Client: What is the target, and where is the site?

Consultant: It is a putative Ig domain-containing protein from Pseudomonadota. The sequence may represent only one domain of it. The site spans several strands, neighbouring loops and a short helical turn.

Client: Here is the target sequence: MTVTTGNEAPVVSGTIAAQSIAQGGSLNVTIPTGTFTDPDGDTLTLSATLADGTALPAWLSFNPATGTFSGTPANGDVGNLTIKITATDGSNASVSTTFGLTVTNVNDAPVVSGTIAAQSIAQGGSLNVTIPAGTFTDPDGDTLTLSATLADGSPLPSWITFNAATGTFSGTPANGDVGSLTIKITATDGSNASVSTTFGLT

And the starting design, an 84-residue minibinder: DRRLRRIEQLIEQIREEMEMFEGMMEMLMEMAEAFLAQLQGRPIPGNGQRYSKRQIRNQYRYVRIQANYIRELFEELFEEIAQL

Predicted starting complex, target first:
């Protein structure tokens, strides 16, 4: 049997190192010169996809002329993915190689979006204040866990109860509890990032 | 012996892609374990990273893509073997 000679396919001649980038960072990586070679000396056209041929995620651009990947991944782009680069010659013969790309998580902290008015308790009165809805917001839409301390981080006085589920402070001071306090409320998201705000109690 | 070289190349490529797949699965498992610990109020294992449902879904998509690619490579390998 005679093998019919045709155009030789390009070959993978180099390795593309795994890449890692944090979300919000700027990727700029050029595949090494000589990653692909052509036995016939033909000019190669480069293209890039995910491993199964689907399009790259929108944050990631590939410049075929320079072999350069670039972009800035967002929080939703966190993950470990495989990038496939394909070299195609003028006869549509092709070869592919892959490399791993990891986008690591950088947590987006919750933000303070409202204020808590200073509170005054009249003689003989009781504290009853609920943190306004929307005081804390999370850019990722995560559920926030609330906690409360004094401004310096120490526990609330025993006469003050904080209900984290409702965001409600309550209690009745005794005669010896008169004075000014600064209360700190901390919102923590599911990624353990947090933000705090304060209000005064007199 | 072009066909035998192709078979050898496919075997080497499948090994490399399976190693990458293992890393992707490890990351997905870390995400799932962290998410479960958060729901249960337990300390987050490992490095303490938390992950959102969106991030877990995205990683699962990448895992599925890689699995499909490995399946395609095996199909190509077995087709080459069938031609021997």
């Amino acid at each position: 049997m005679t093998v019919t000679t045709g155009n030789e396919a390009p070959v993978v001649s180099g390795t593309i190192a795994a890449q890692s980038i944090a979300q919000g960072g700027s990727l700029n990586v050029t595949i090494p010169t000589g990653t692909f070679t052509d036995p016939d000396g033909d000019t190669l056209t480069l293209s890039a996809t995910l491993a199964d041929g689907t399009a790259l995620p929108a944050w990631l651009s590939f410049n075929p002329a320079t072999g350069t990947f670039s972009g800035t991944p967002a929080n939703g782009d966190v993950g470990n993915l495989t990038i496939k680069i394909t070299a195609t010659d003028g006869s549509n013969a092709s070869v592919s190689t892959t490399f791993g790309l990891t986008v690591t998580n950088v947590n987006d902290a919750p933000v303070v979006s409202g204020t808590i008015a200073a509170q005054s308790i009249a003689q003989g009165g009781s504290l009853n204040v609920t943190i306004p809805a929307g005081t804390f917001t999370d850019p990722d839409g995560d559920t926030l866990t609330l906690s409360a301390t004094l401004a310096d981080g120490s526990p609330l006085p025993s006469w003050i109860t904080f209900n984290a589920a409702t965001g409600t402070f309550s209690g009745t001071p005794a005669n010896g509890d008169v004075g000014s306090l600064t209360i700190k409320i901390t919102a923590t998201d599911g990624s353990n990032a947090s933000v705090s705000t304060t209000f005064g109690l007199t | 012996d072009r066909r035998l070289r192709r078979i050898e190349q496919l075997i080497e490529q499948i090994r490399e892609e399976m190693e990458m797949f293992e890393g992707m699965m490890e990351m997905l498992m870390e995400m799932a374990e962290a998410f479960l610990a958060q729901l249960q109020g337990r300390p987050i294992p490992g490095n303490g990273q938390r992950y959102s449902k969106r991030q877990i879904r995205n990683q699962y998509r990448y895992v599925r893509i890689q699995a499909n690619y490995i399946r395609e490579l095996f199909e190509e390998l077995f087709e080459e073997i069938a031609q021997l």

How do they meet?

Consultant: The binder's first helix lies along target Gly79 to Thr82 and reaches Thr98 and Phe99. Its second helix runs from target Asn75 to the patch around Ala51, and its connecting loop meets target Asn105. All structures and binding effects here come from computation, not measurement.

Client: What does E17I/Q49R/Y69Q do?

Consultant: Binder Glu17 and Gln49 hydrogen-bond to target Thr98 and Asn105 respectively, while Tyr69 lies against target Ala51, Lys84 and Thr98. The candidate ranks far lower. Ile17 only grazes Thr98, Arg49 reaches target Thr104 and the Asn105 backbone, and Gln69 keeps just Ala51. Losing the ring may matter, but the substitutions cannot be separated.

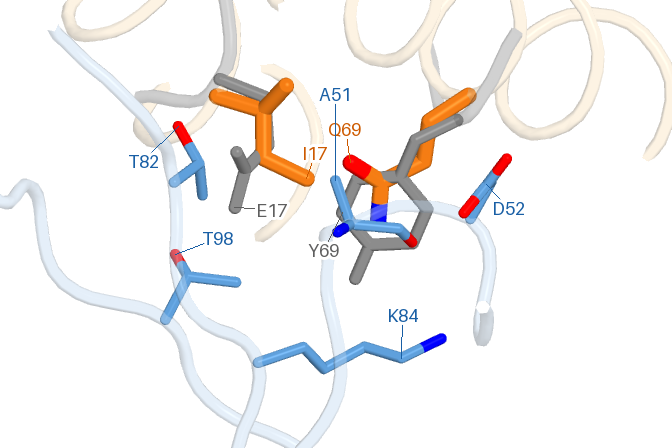
Y69Q and E17I near target Ala51, Lys84 and Thr98, with old side chains gray, new ones orange and target residues blue. In every panel, a dashed line is a polar contact in that particular model; only those that persist from model to model count as bonds in the text.

Client: And E17A/Q49L/R54E?

Consultant: Besides those Glu17 and Gln49 hydrogen bonds, this involves binder Arg54, which brushes target Gly76. Predicted binding is about the same. Ala17 and Glu54 make no steady contact, and Leu49 hardly reaches Asn105. Those bonds seem dispensable, though new contacts elsewhere, including binder Tyr51 with target Val78, may compensate.

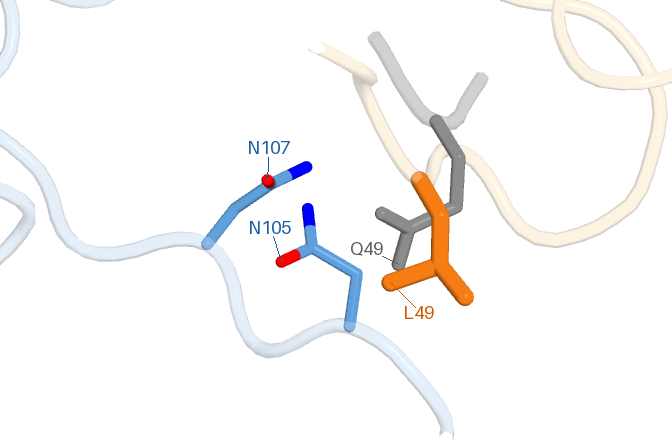
Q49L beside target Asn105 and Asn107.

Client: What about Y69I alone, replacing the second-helix ring against target Ala51, Lys84 and Thr98?

Consultant: It is inferior by the score. Ile69 touches target Ala51 and Asp52 but misses Lys84 and Thr98, and binder Ile65 loses target Leu50. A short, branched side chain probably cannot span the surface the ring covers.

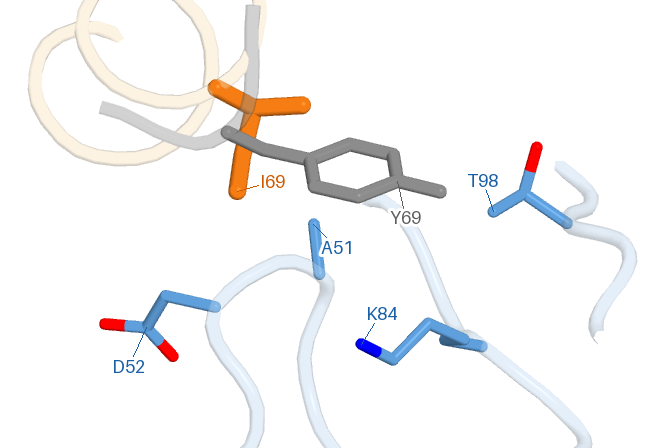
Y69I with target Ala51, Asp52, Lys84 and Thr98.

Client: How does M27F/R50E/Y62D fare?

Consultant: Binder Met27 rests on target Gly79 and Asn80, and Tyr62 on Gly79 and Leu81. Binder Arg50 touches target Gly190 and Ser191, and its backbone bonds to Asn105. Predicted binding is far weaker, with no reliable placement of the binder. Putting a charge against Leu81 in place of a ring is plausibly costly, though the charge reversal at 50 could contribute.

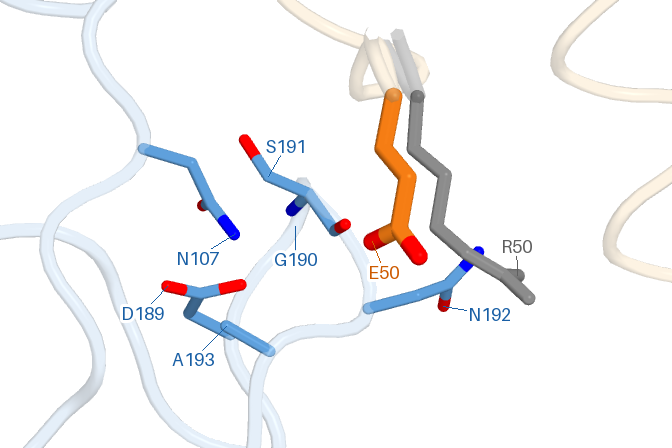
R50E near target Asp189, Gly190 and Ser191.

Client: M24Q changes a first-helix methionine lying on target Asn80 and Leu81. What happens?

Consultant: It ranks higher and becomes the working design. Gln24 keeps Asn80, gives up Leu81 and hydrogen-bonds to target Thr82. An amide of similar length likely suits this polar strand surface because it can pair with the threonine hydroxyl.

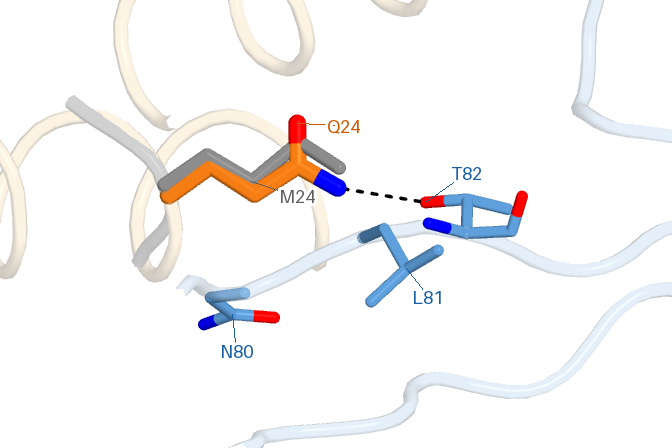
M24Q beside target Asn80, Leu81 and Thr82.

Client: What does Y69L do on that background?

Consultant: Here binder Tyr69 touches target Ala51 and Lys84. The candidate ranks below the working design. Leu69 retains only Ala51, and binder Ile65 again loses target Leu50. Hydrophobicity alone is apparently insufficient without the ring's reach.

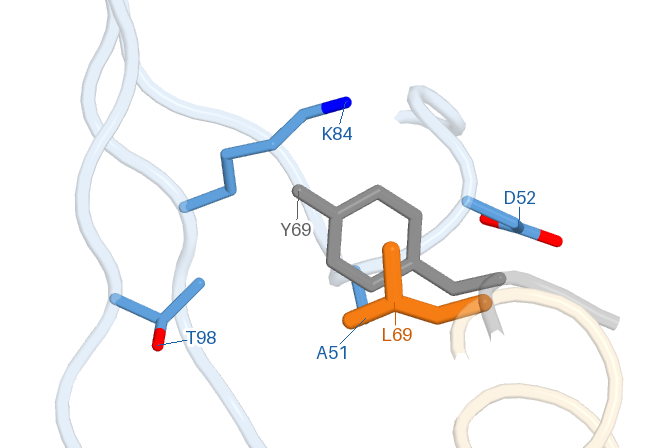
Y69L with target Ala51, Asp52, Lys84 and Thr98.

Client: And M20R/R50H/N58Y?

Consultant: Binder Met20 covers target Thr82, Thr98 and Phe99. Arg50 hydrogen-bonds with target Asn105 and Gly190, and Asn58 with the backbone of target Gly76 and Val78. Predicted binding is weaker. Arg20 bonds to Thr98 but leaves Thr82, His50 gains a bond to target Asp142, and Tyr58 merely skims Gly76. The new bonds may not repay the lost packing and backbone pairing.

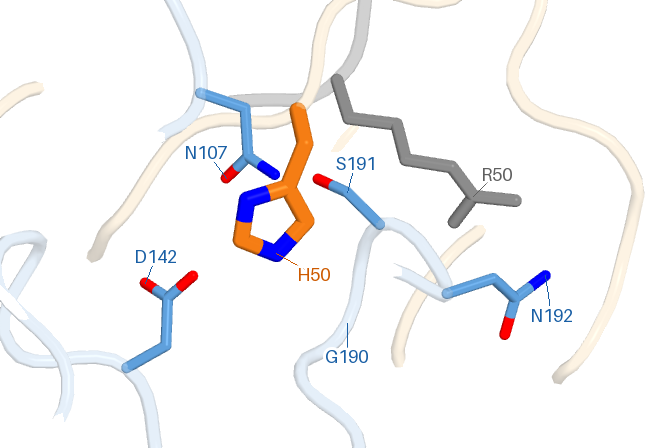
R50H near target Asp142, Gly190 and Ser191.

Client: What comes of E17Q/M20I/I65A?

Consultant: Binder Glu17 bonds to target Thr98, Met20 covers the Thr82 patch, and Ile65 sits on target Leu50, Ala51 and Asp52. The candidate is far inferior by the score. Gln17 preserves the bond, but Ile20 scarcely meets Thr82 and Ala65 keeps only Asp52. Reduced nonpolar packing on both helices is the likely cause, with neither position isolated.

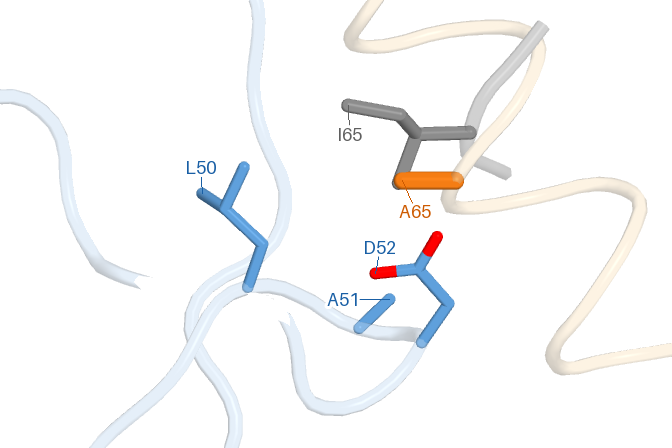
I65A against target Leu50, Ala51 and Asp52.

Client: How about Y51E/Y62D/I65T?

Consultant: Binder Tyr51 leans on target Asn105, Tyr62 on Gly79 through Leu81, and Ile65 on Leu50 through Asp52. This ranks far lower, and the prediction settles on no trustworthy complex. Each substitution trades nonpolar surface for a smaller polar group. Both candidates carrying Asp62 lose their placement, which casts suspicion on it without proof.

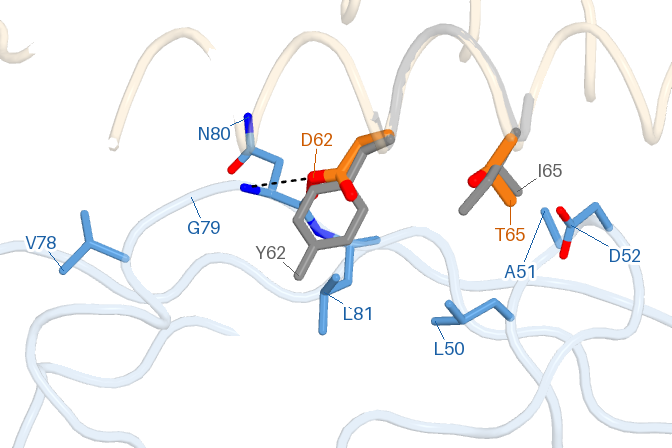
Y62D and I65T near target Leu50 to Asp52 and Val78 to Leu81.

Client: What does M27F do by itself, where the methionine touches target Gly79 and Asn80?

Consultant: The ranking is essentially unchanged, so Met27 stays. Phe27 exchanges Asn80 for target Val78 while keeping Gly79. A ring seems tolerated, suggesting that R50E, Y62D or both drove the drop for M27F/R50E/Y62D.

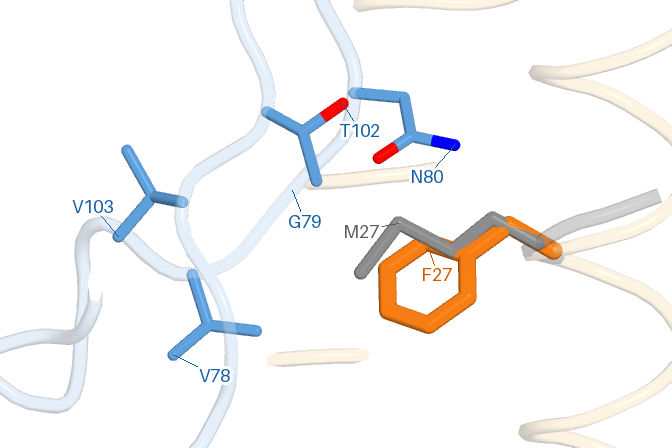
M27F near target Val78, Gly79 and Asn80.

Client: And Q9E/E17Q/G46S?

Consultant: Binder Gln9 in the first helix and Gly46 in the loop have no steady target contact, while Glu17 bonds to target Thr98. Predicted binding is stronger, and all three substitutions enter the working design. Gln17 keeps that bond, and Glu9 and Ser46 remain off the interface. Elsewhere, binder Ile65 gains target Thr54 and binder Asn68 hydrogen-bonds to target Asp52. The second helix may sit better, but the substituted residues' own contacts do not explain the gain.

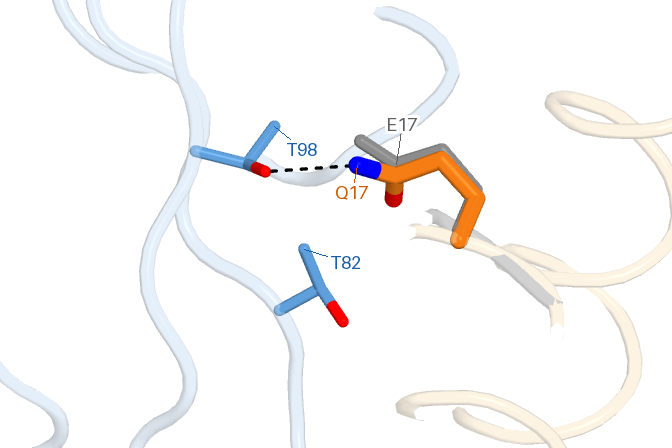
E17Q beside target Thr82 and Thr98.

Client: What about N47Q, at a loop position with no steady target contact?

Consultant: It is level by the score and is not kept. Gln47 makes no lasting contact either, so lengthening the amide probably changes little.

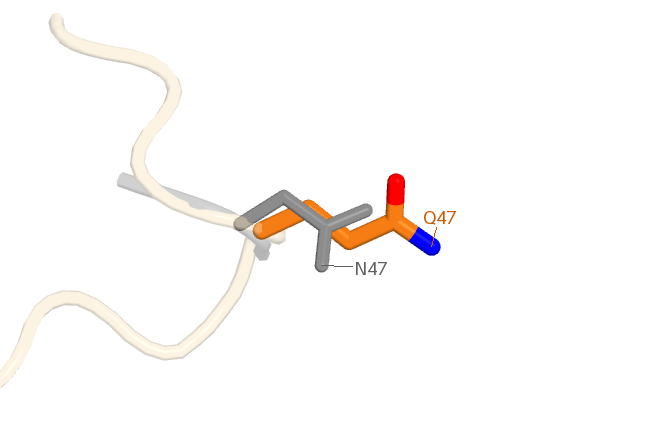
N47Q, with no target residue close enough to draw.

Client: How does Q17N/G23L/Q66M turn out?

Consultant: Binder Gln17 and Gln66 hydrogen-bond to target Thr98 and Thr82 respectively, and Gly23 lightly touches target Asn80. It ranks far lower, with no dependable binding arrangement. Met66 cannot reproduce the amide's bond, Leu23 might crowd the strand, and Asn17 has less reach, but these explanations remain guesses.

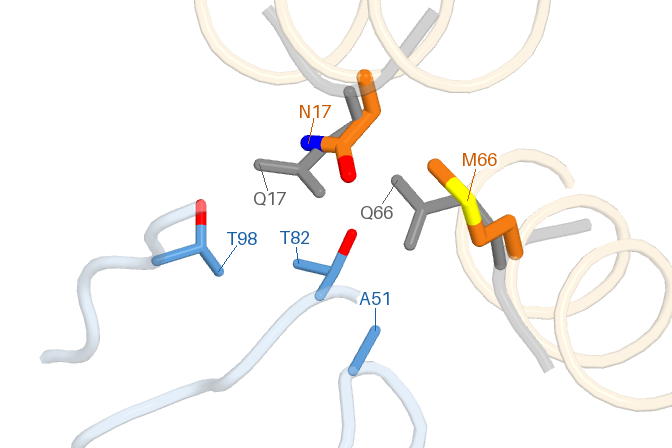
Q66M and Q17N, laid onto the earlier design's pose, near target Ala51, Thr82 and Thr98.

Client: N68R replaces the second-helix asparagine bonded to target Asp52. What follows?

Consultant: Predicted binding holds about steady, and Asn68 stays. Arg68 forms a salt bridge with Asp52, while binder Ile65 loses target Thr54 and Tyr69 loses Asp52. The charge pairing may simply offset what is given up.

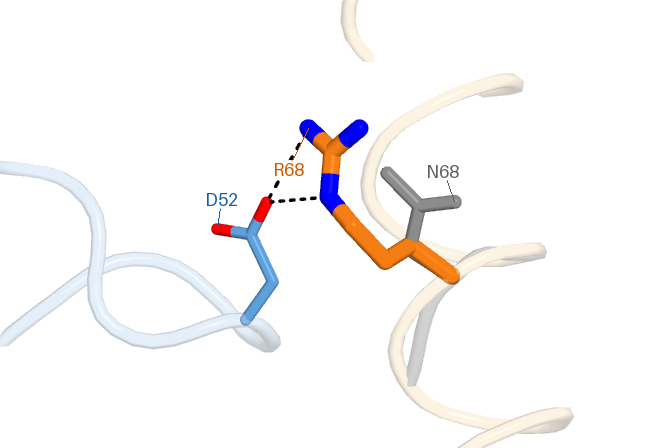
N68R beside target Asp52.

Client: And M27Y, at the methionine on target Gly79 and Asn80?

Consultant: It ranks about equally and is not carried forward. Tyr27 keeps both contacts and adds target Val78. As with phenylalanine, there appears to be room for a ring but little reward.

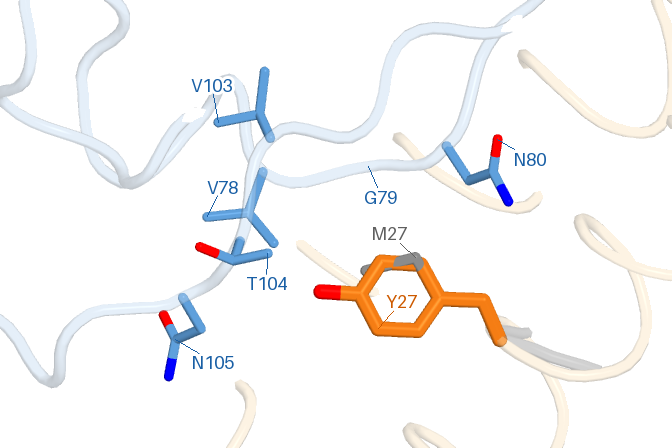
M27Y near target Val78, Gly79 and Asn80.

Client: What does E16A/Q17K/Y69H do?

Consultant: Binder Glu16 has no steady contact, Gln17 bonds to target Thr98, and Tyr69 covers target Ala51, Asp52 and Lys84. Predicted binding is much weaker. Ala16 stays clear, Lys17 only brushes Thr98, and His69 bonds to the Ala51 backbone but misses Asp52 and Lys84. Binder Ile65 loses target Leu50 and Thr54, and Asn68 loses its hydrogen bond. The smaller ring may unsettle this stretch of helix, though Lys17 could share responsibility.

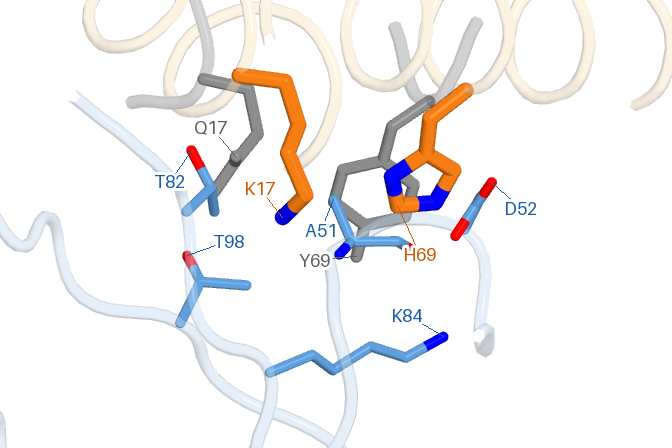
Y69H and Q17K near target Ala51, Asp52, Lys84 and Thr98.

Client: Which design is best overall?

Consultant: The one carrying Q9E/E17Q/M24Q/G46S, which ranks above the start and has a confidently predicted interface: DRRLRRIEELIEQIREQMEMFEGQMEMLMEMAEAFLAQLQGRPIPSNGQRYSKRQIRNQYRYVRIQANYIRELFEELFEEIAQL

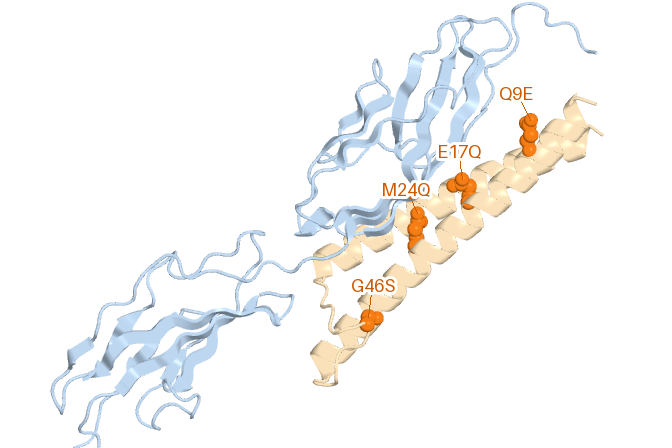
The whole final complex, target pale blue and binder pale orange, with side chains that differ from the start as orange spheres.

Client: So what does this target want from a binder?

Consultant: The predictions favor tyrosine at binder position 69, spanning target Ala51 to Lys84, and glutamine at 24, bonding to target Thr82. Single substitutions support both. Combined substitutions suggest keeping nonpolar bulk at binder Met20, Tyr62 and Ile65, over target Phe99, Leu81 and Leu50 respectively.

Binder amides supply much of the rest: Gln55, Asn58 and Gln59 bond to the target backbone between Asn75 and Asn80, and Gln66 to Thr82, although none is tested alone. Glutamine suits binder position 17, while 27 accepts aromatic rings and 68 accepts arginine without clear gain. The predictions disfavor smaller side chains at 69 and, less certainly, aspartate at 62 or shrinking Ile65.